# Editing a nanobody against a TubC docking domain protein

The target was a TubC N-terminal docking domain-containing protein from Gammaproteobacteria.

Target sequence: MTVLDHSSVEALVEAICQKGCLRVRRDIAVLESGADLPETLGLDPSERQALLRELKDIMAVYGESCRLD

Starting nanobody, numbered sequentially rather than by an antibody scheme: QLQLVESGGGLVQPGGSLRLSCAASGFPIAFHGTAWVRQPHGKGLEYIATISAIYGRIWYSDSVKGRFTISRDNAKNTLYLQMNSLKPEDTAMYYCARLLDEDGTLELDYKGQGTQVTVSS

The predicted pose of the binder on its target:
């Protein structure tokens, strides 16, 4: 069973990713610290965890391309 | 500098095939939705295929579904359009476009200079 609205998390992933690869790395650190982003205000804890996990997974695949300085 | 550079257009007979390429620079292509749009001479832009950011969800217009295939090579930072079973009505300038999602509204952010496709006997 899908716990989260898949389109909702994907929309946030897209909004965060379109800010650029270096910004995504920074935003992950913010979320890991327990702070919120403007995009995460109002998310429940399970949605927030799903978002953070997805961003980390994306950066595991695409993180090498983040060297575009 | 964001750039989108289309190539692969040309003259082809009806029933023929072409493969268009769009080289992106200045941004990772996987991080934005991208599209092929076309403009027949003297007419407006028509969205014909899109591929979403990250997850690669694909949409085709009814006018090309089953004949055209969009794909993305993230390692080469390139978007492709395979066009099969071409018809004279496919004649148009073909553009690669980057899409931007602003508050739930999907808009064209950048568009290349285009590559001409002419389907004629």
């Amino acid at each position: 069973m899908t716990v989260l609205d898949h389109s909702s998390v994907e929309a946030l992933v897209e909004a965060i990713c379109q800010k650029g690869c270096l910004r995504v790395r920074r935003d992950i650190a913010v979320l890991e610290s327990g702070a919120d982003l403007p995009e995460t205000l109002g998310l429940d804890p399970s949605e927030r965890q799903a978002l953070l996990r997805e961003l980390k997974d994306i950066m595991a695949v695409y993180g090498e391309s983040c060297r575009l300085d | 500098q964001l750039q989108l550079v289309e190539s692969g257009g040309g003259l082809v007979q009806p029933g023929g095939s072409l493969r268009l390429s769009c080289a992106a620079s200045g941004f990772p292509i996987a991080f934005h939705g991208t599209a092929w749009v076309r403009q027949p001479h003297g007419k407006g832009l028509e969205y014909i295929a899109t591929i979403s950011a990250i997850y690669g969800r694909i949409w085709y217009s009814d006018s090309v579904k089953g004949r055209f295939t969009i794909s993305r090579d993230n390692a080469k930072n390139t978007l492709y359009l395979q066009m099969n079973s071409l018809k004279p009505e496919d004649t148009a300038m073909y553009y690669c476009a980057r899409l931007l999602d602003e508050d739930g509204t999907l808009e064209l952010d950048y568009k290349g200079q285009g590559t001409q496709v002419t389907v004629s006997s």

All structures and binding outcomes here were predicted by computation, and none was measured.

## 1. A30E

The A30E variant was predicted to lose affinity for the target. Binder A30 had rested against Y62 on a target helix, but with glutamate there, no reliable bound arrangement emerged. A longer, charged side chain probably suited this aromatic surface less well than a methyl group did. The starting design was kept.

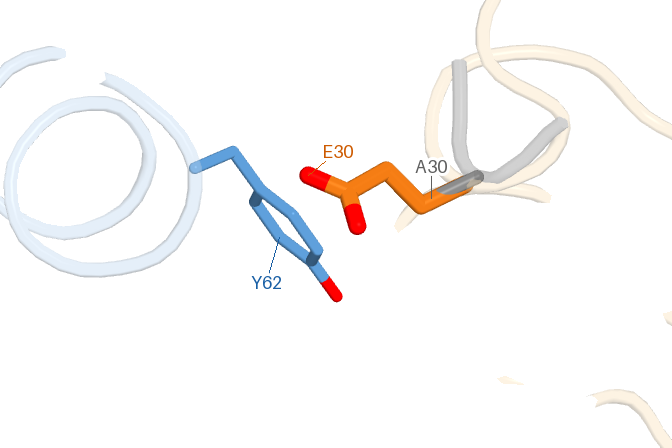
A30E laid onto the earlier pose beside target Y62, with the old side chain gray, the new one orange and target residues blue. Here and below, any dashes link polar atoms that lie close in one sampled model; the text goes by what most predictions agree on, which may be fewer bonds.

## 2. P28I and D101T

With P28I and D101T together, the binder's engagement with the target was expected to be enhanced. Binder P28 had made no lasting contact, whereas I28 lay against target C21 and Y62, good partners for a nonpolar side chain. Replacing binder D101 removed a negative charge near target E14, but also cost a backbone hydrogen bond to target Q18. This comparison could not separate the edits, and both were carried forward.

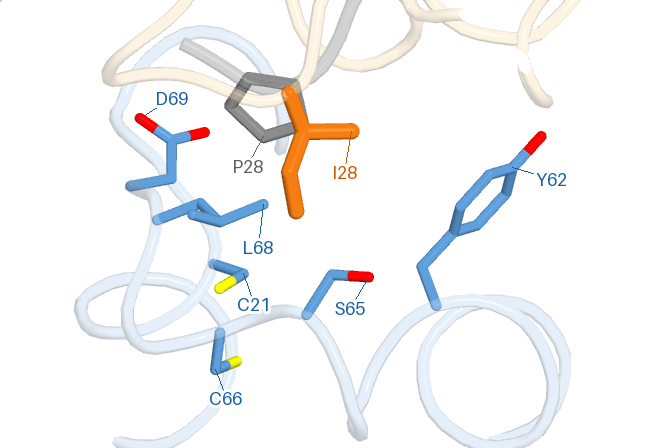
P28I with target C21, Y62, S65, C66, L68 and D69.

## 3. F31I

The F31I variant's predicted affinity sank far below that of the best design so far. Binder F31 had nestled among target C17, G20, C21, I58, M59 and Y62, and the isoleucine variant could not be placed with confidence. Isoleucine is also hydrophobic, so shape was the likelier problem: it branches right beside the backbone and cannot reach as far as a phenyl ring. F31 stayed.

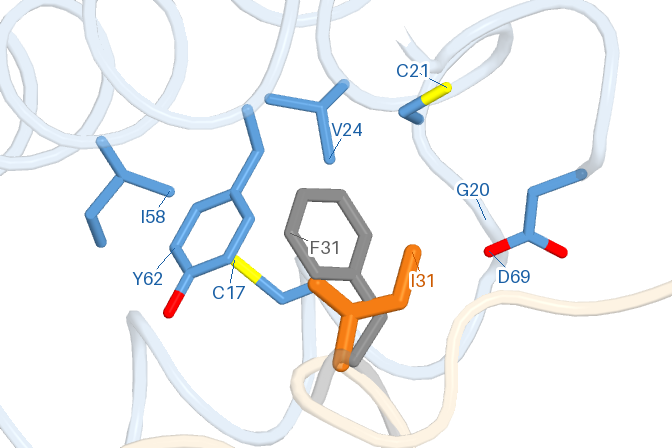
F31I laid onto the earlier pose, among target residues including C17, C21, I58 and Y62.

## 4. F27W

For binding to the target, F27W was computed to be about neutral. Binder F27 had shared a backbone-to-backbone hydrogen bond with target L68, while W27 had no consistent partner. That bond therefore seemed dispensable, at least with another large aromatic residue in place. The edit was not adopted.

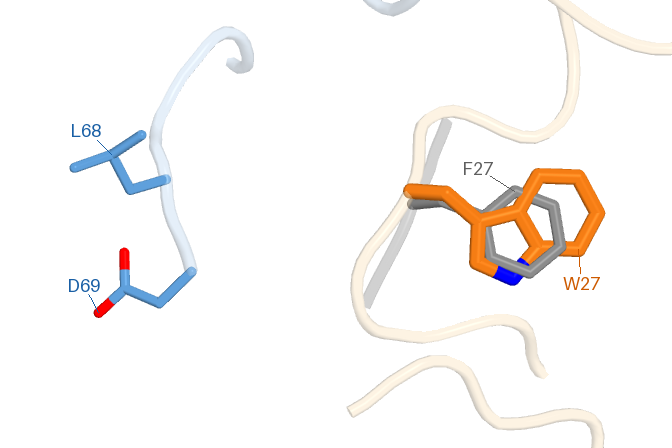
F27W near target L68 and D69.

## 5. A53E

The A53E variant was predicted to suffer a large loss of affinity. Binder A53 had only grazed target E14, and the variant gave no dependable model of the complex. The edit probably crowded the target helix while bringing two negative charges together. Alanine was retained.

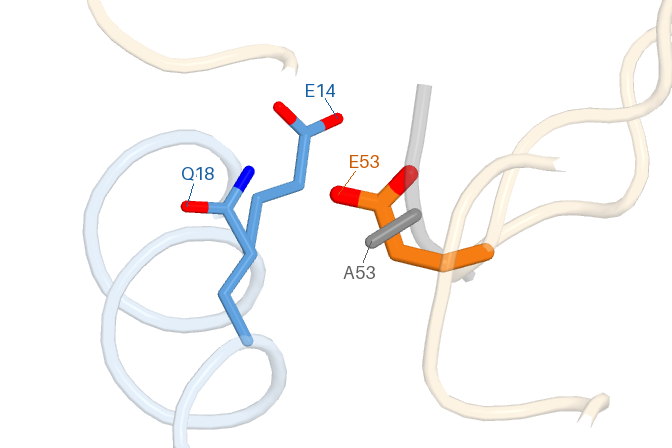
A53E with target E14 and Q18.

## 6. F31L

When the binder took on F31L, its modelled engagement was roughly preserved. Of the broad target patch that F31 had covered, L31 reached only C17 and C21, and the binder shifted. Binder L100 gained contact with target Q18 and binder T101 formed a backbone hydrogen bond to it, while binder R57 lost a salt bridge to target E14.

The new contacts may have offset the losses. Leucine branches farther from the backbone than isoleucine, which could explain why it was better tolerated. The best design so far kept F31.

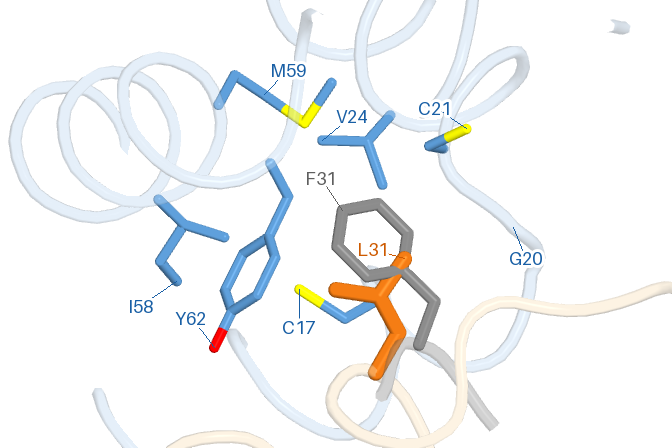
F31L among target C17, G20, C21, V24, I58, M59 and Y62.

## 7. T101D

The T101D variant's computed affinity rose far above that of the best design so far. Binder T101 had lacked a stable contact, and restoring aspartate brought back the backbone hydrogen bond to target Q18. That bond apparently outweighed any repulsion from target E14.

This became the best design so far. It differed from the start only by P28I, which isolated that edit as a predicted gain and showed that D101T had been holding design 2 back.

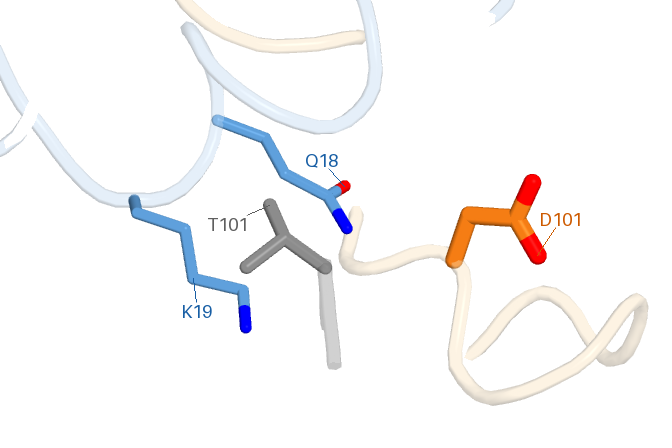
T101D beside target Q18 and K19.

## 8. I54F and Y55L

For predicted binding, I54F with Y55L was severely detrimental. Binder I54 had sat against target C17 and I58, while binder Y55 had lain along target E10, V13 and E14 and hydrogen-bonded to target E54. After the edits, no convincing complex was found. Leucine lacks tyrosine's hydroxyl, and phenylalanine may have been too bulky, but either edit could have been responsible. Both were dropped.

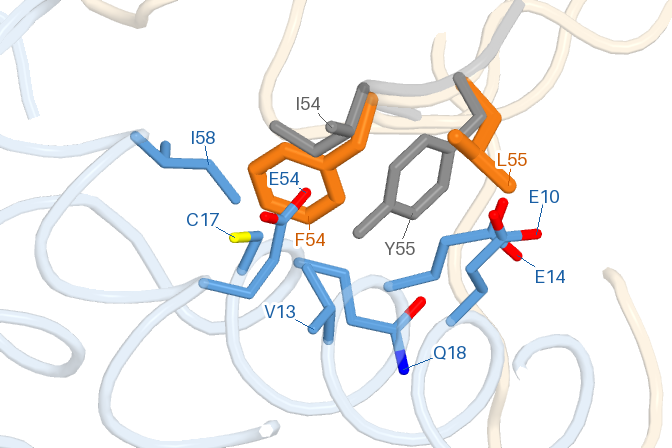
I54F and Y55L laid onto the earlier pose, with target residues including E10, V13, C17, E54 and I58.

## 9. F27G

The F27G variant was expected to lose much of its affinity. Binder F27 had made its backbone hydrogen bond with target L68, whereas the glycine variant had no well-defined placement. That bond hardly explained the result, since F27W had lost it harmlessly. Perhaps a large side chain supported the binder loop carrying I28 and F31, and glycine left it too flexible. F27 remained.

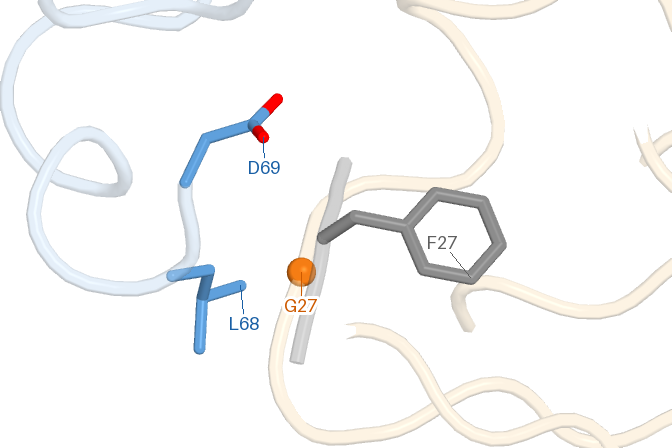
F27G laid onto the earlier pose near target L68 and D69.

## 10. A53R

With A53R, the binder's engagement was predicted to be impaired. Where binder A53 had just brushed target E14, R53 pressed against it and formed a salt bridge, and binder I54 reached it too. However, binder I28, A30 and F31 lost contact with target S65, Y62 and C21, respectively.

The salt bridge seemed not to repay the disturbed packing. Long residues of both charges had now fared worse than alanine, suggesting that space here was limited. The edit was discarded.

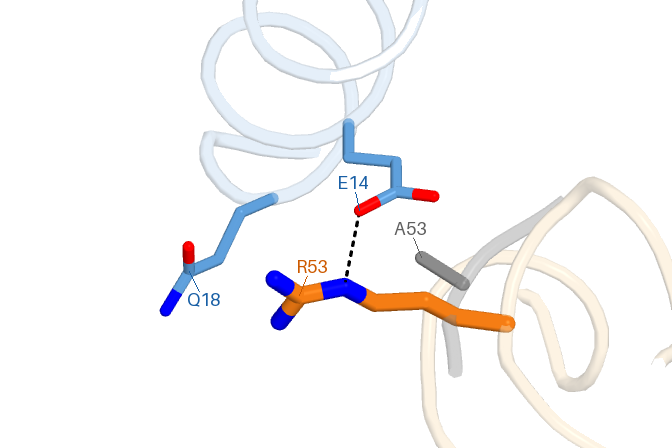
A53R with target E14 and Q18.

## 11. F27M and R57S

The modelled affinity of the variant carrying F27M and R57S fell below that of the best design so far. Binder position 27 exchanged its backbone bond with target L68 for a glancing contact with target D69. Binder R57 had formed salt bridges with target E10 and E14, but the short, uncharged serine held neither. Binder I28 also slipped away from target S65. Losing the charge pairing plausibly mattered, although neither edit was tested alone. Neither was kept.

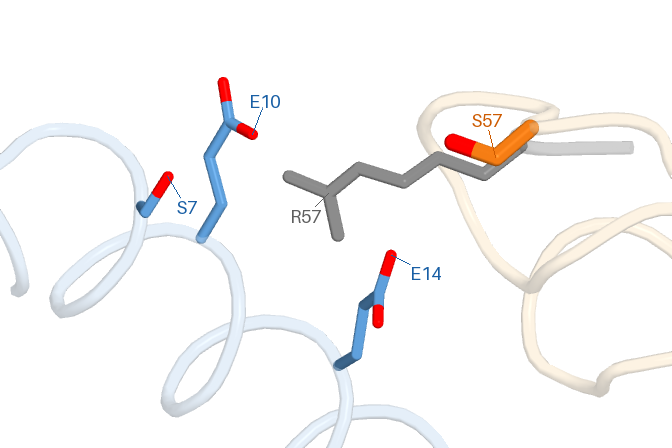
R57S with target S7, E10 and E14.

## 12. G33S

For binding, G33S was predicted to be essentially neutral. Neither glycine nor serine at this binder position touched the target consistently, so the small added side chain probably had little to gain or disturb. G33 was left in place.

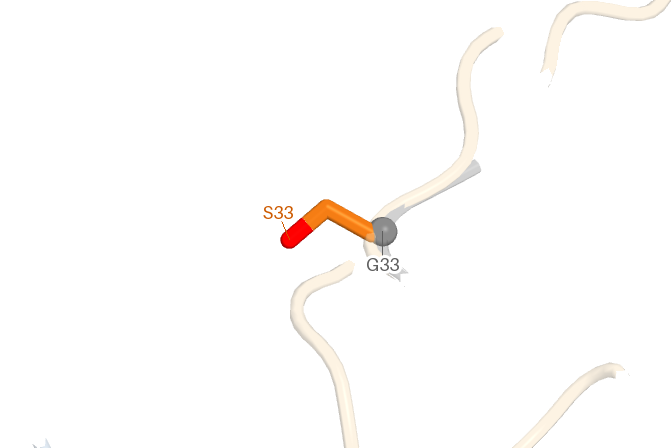
G33S, with no target residue close enough to be drawn.

## 13. H32S

The H32S variant was computed to lose affinity for the target. Binder H32 had leaned on target Q18, and S32 found no lasting partner. Histidine offers a flat, polar surface to a glutamine side chain, and serine was probably too short to replace it. H32 was retained.

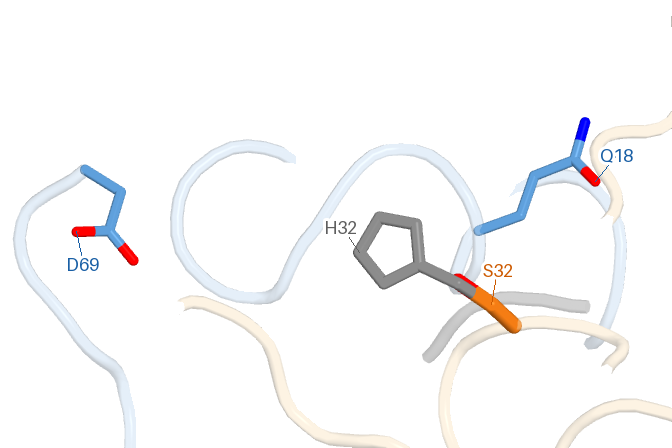
H32S with target Q18 and D69.

## 14. F31A and I54M

Once the binder took on F31A and I54M, its engagement was expected to be greatly impaired. Binder F31 had contacted target C17, G20, C21, V24, I58, M59 and Y62, with a backbone hydrogen bond to target Q18. Binder I54 had shared target C17 and I58 with it.

The variant could not be positioned reliably. Removing the ring likely left a hydrophobic gap, but the flexible methionine altered the same patch, so the cause remained unresolved. Both edits were set aside.

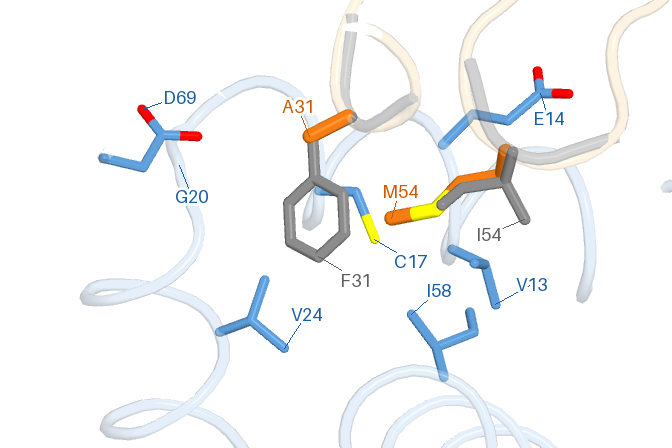
F31A and I54M laid onto the earlier pose, with target residues including C17, G20, V24 and I58.

## 15. I28P and L100I

With I28P and L100I, predicted affinity dropped far below that of the best design so far. Binder I28 had touched target C21, Y62 and S65, of which proline kept only C21. Binder L100 had rested on target Q18, which isoleucine scarcely reached, while binder I54 gained contact with target V13. The result agreed with the earlier benefit of P28I, though L100I may have added to the loss. Neither edit went forward.

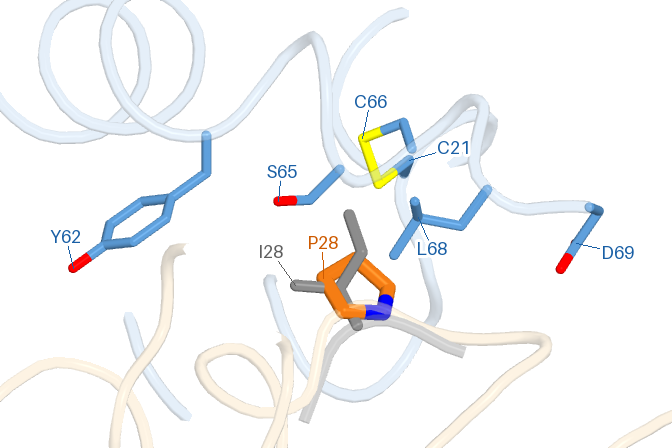
I28P with target C21, Y62, S65, C66, L68 and D69.

## 16. D101L

For binding to the target, D101L was predicted to be beneficial. Binder L101 kept the backbone hydrogen bond that D101 had made to target Q18 and added packing against target E14. That bond evidently did not require aspartate. Leucine probably helped by removing a negative charge near the glutamate and covering the nonpolar part of its side chain. The edit was kept.

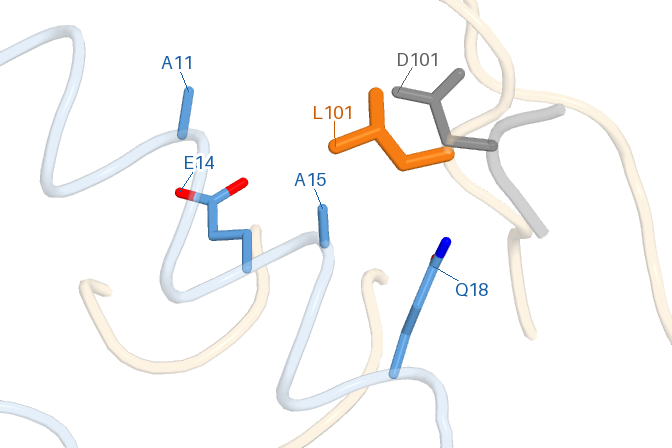
D101L with target A11, E14, A15 and Q18.

## What the predictions favored

Design 16 was the overall best, differing from the start by P28I and D101L. Its predicted binding was far better than the starting nanobody's, although confidence in the modelled interface was only moderate.

Final sequence: QLQLVESGGGLVQPGGSLRLSCAASGFIIAFHGTAWVRQPHGKGLEYIATISAIYGRIWYSDSVKGRFTISRDNAKNTLYLQMNSLKPEDTAMYYCARLLLEDGTLELDYKGQGTQVTVSS

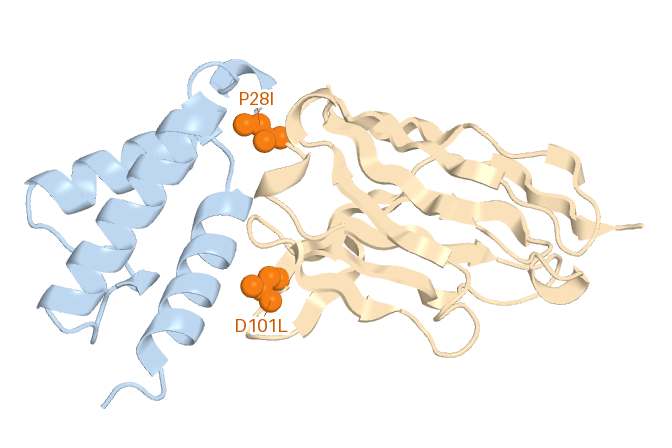
The whole final complex, with the target pale blue, the binder pale orange and the side chains changed by P28I and D101L as orange spheres.

The predictions favored hydrophobic cover for the target's helical patch around C17, C21, I58 and Y62. Binder F31 sat at its center, flanked by I28, a small A30 and I54. Leucine was tolerated at binder position 31, and binder N74 added a hydrogen bond to target Y62.

Along the target's more polar surface, the favored binder used aromatic Y55 to hydrogen-bond with target E54 and positive R57 to pair with target E10. Target Q18 met the ring of binder H32 and shared a backbone hydrogen bond with binder position 101, where leucine did best of the residues tried. Binder position 53 preferred a small residue, and position 27 a large aromatic one.

The binder edits to avoid, by these predictions, were glycine at 27, proline at 28, glutamate at 30, isoleucine at 31, serine at 32, long charged residues at 53 and threonine at 101. Replacements at 54, 55, 57 and 100 fared poorly too, but were tried only alongside another edit, so the needs of those positions remained less certain.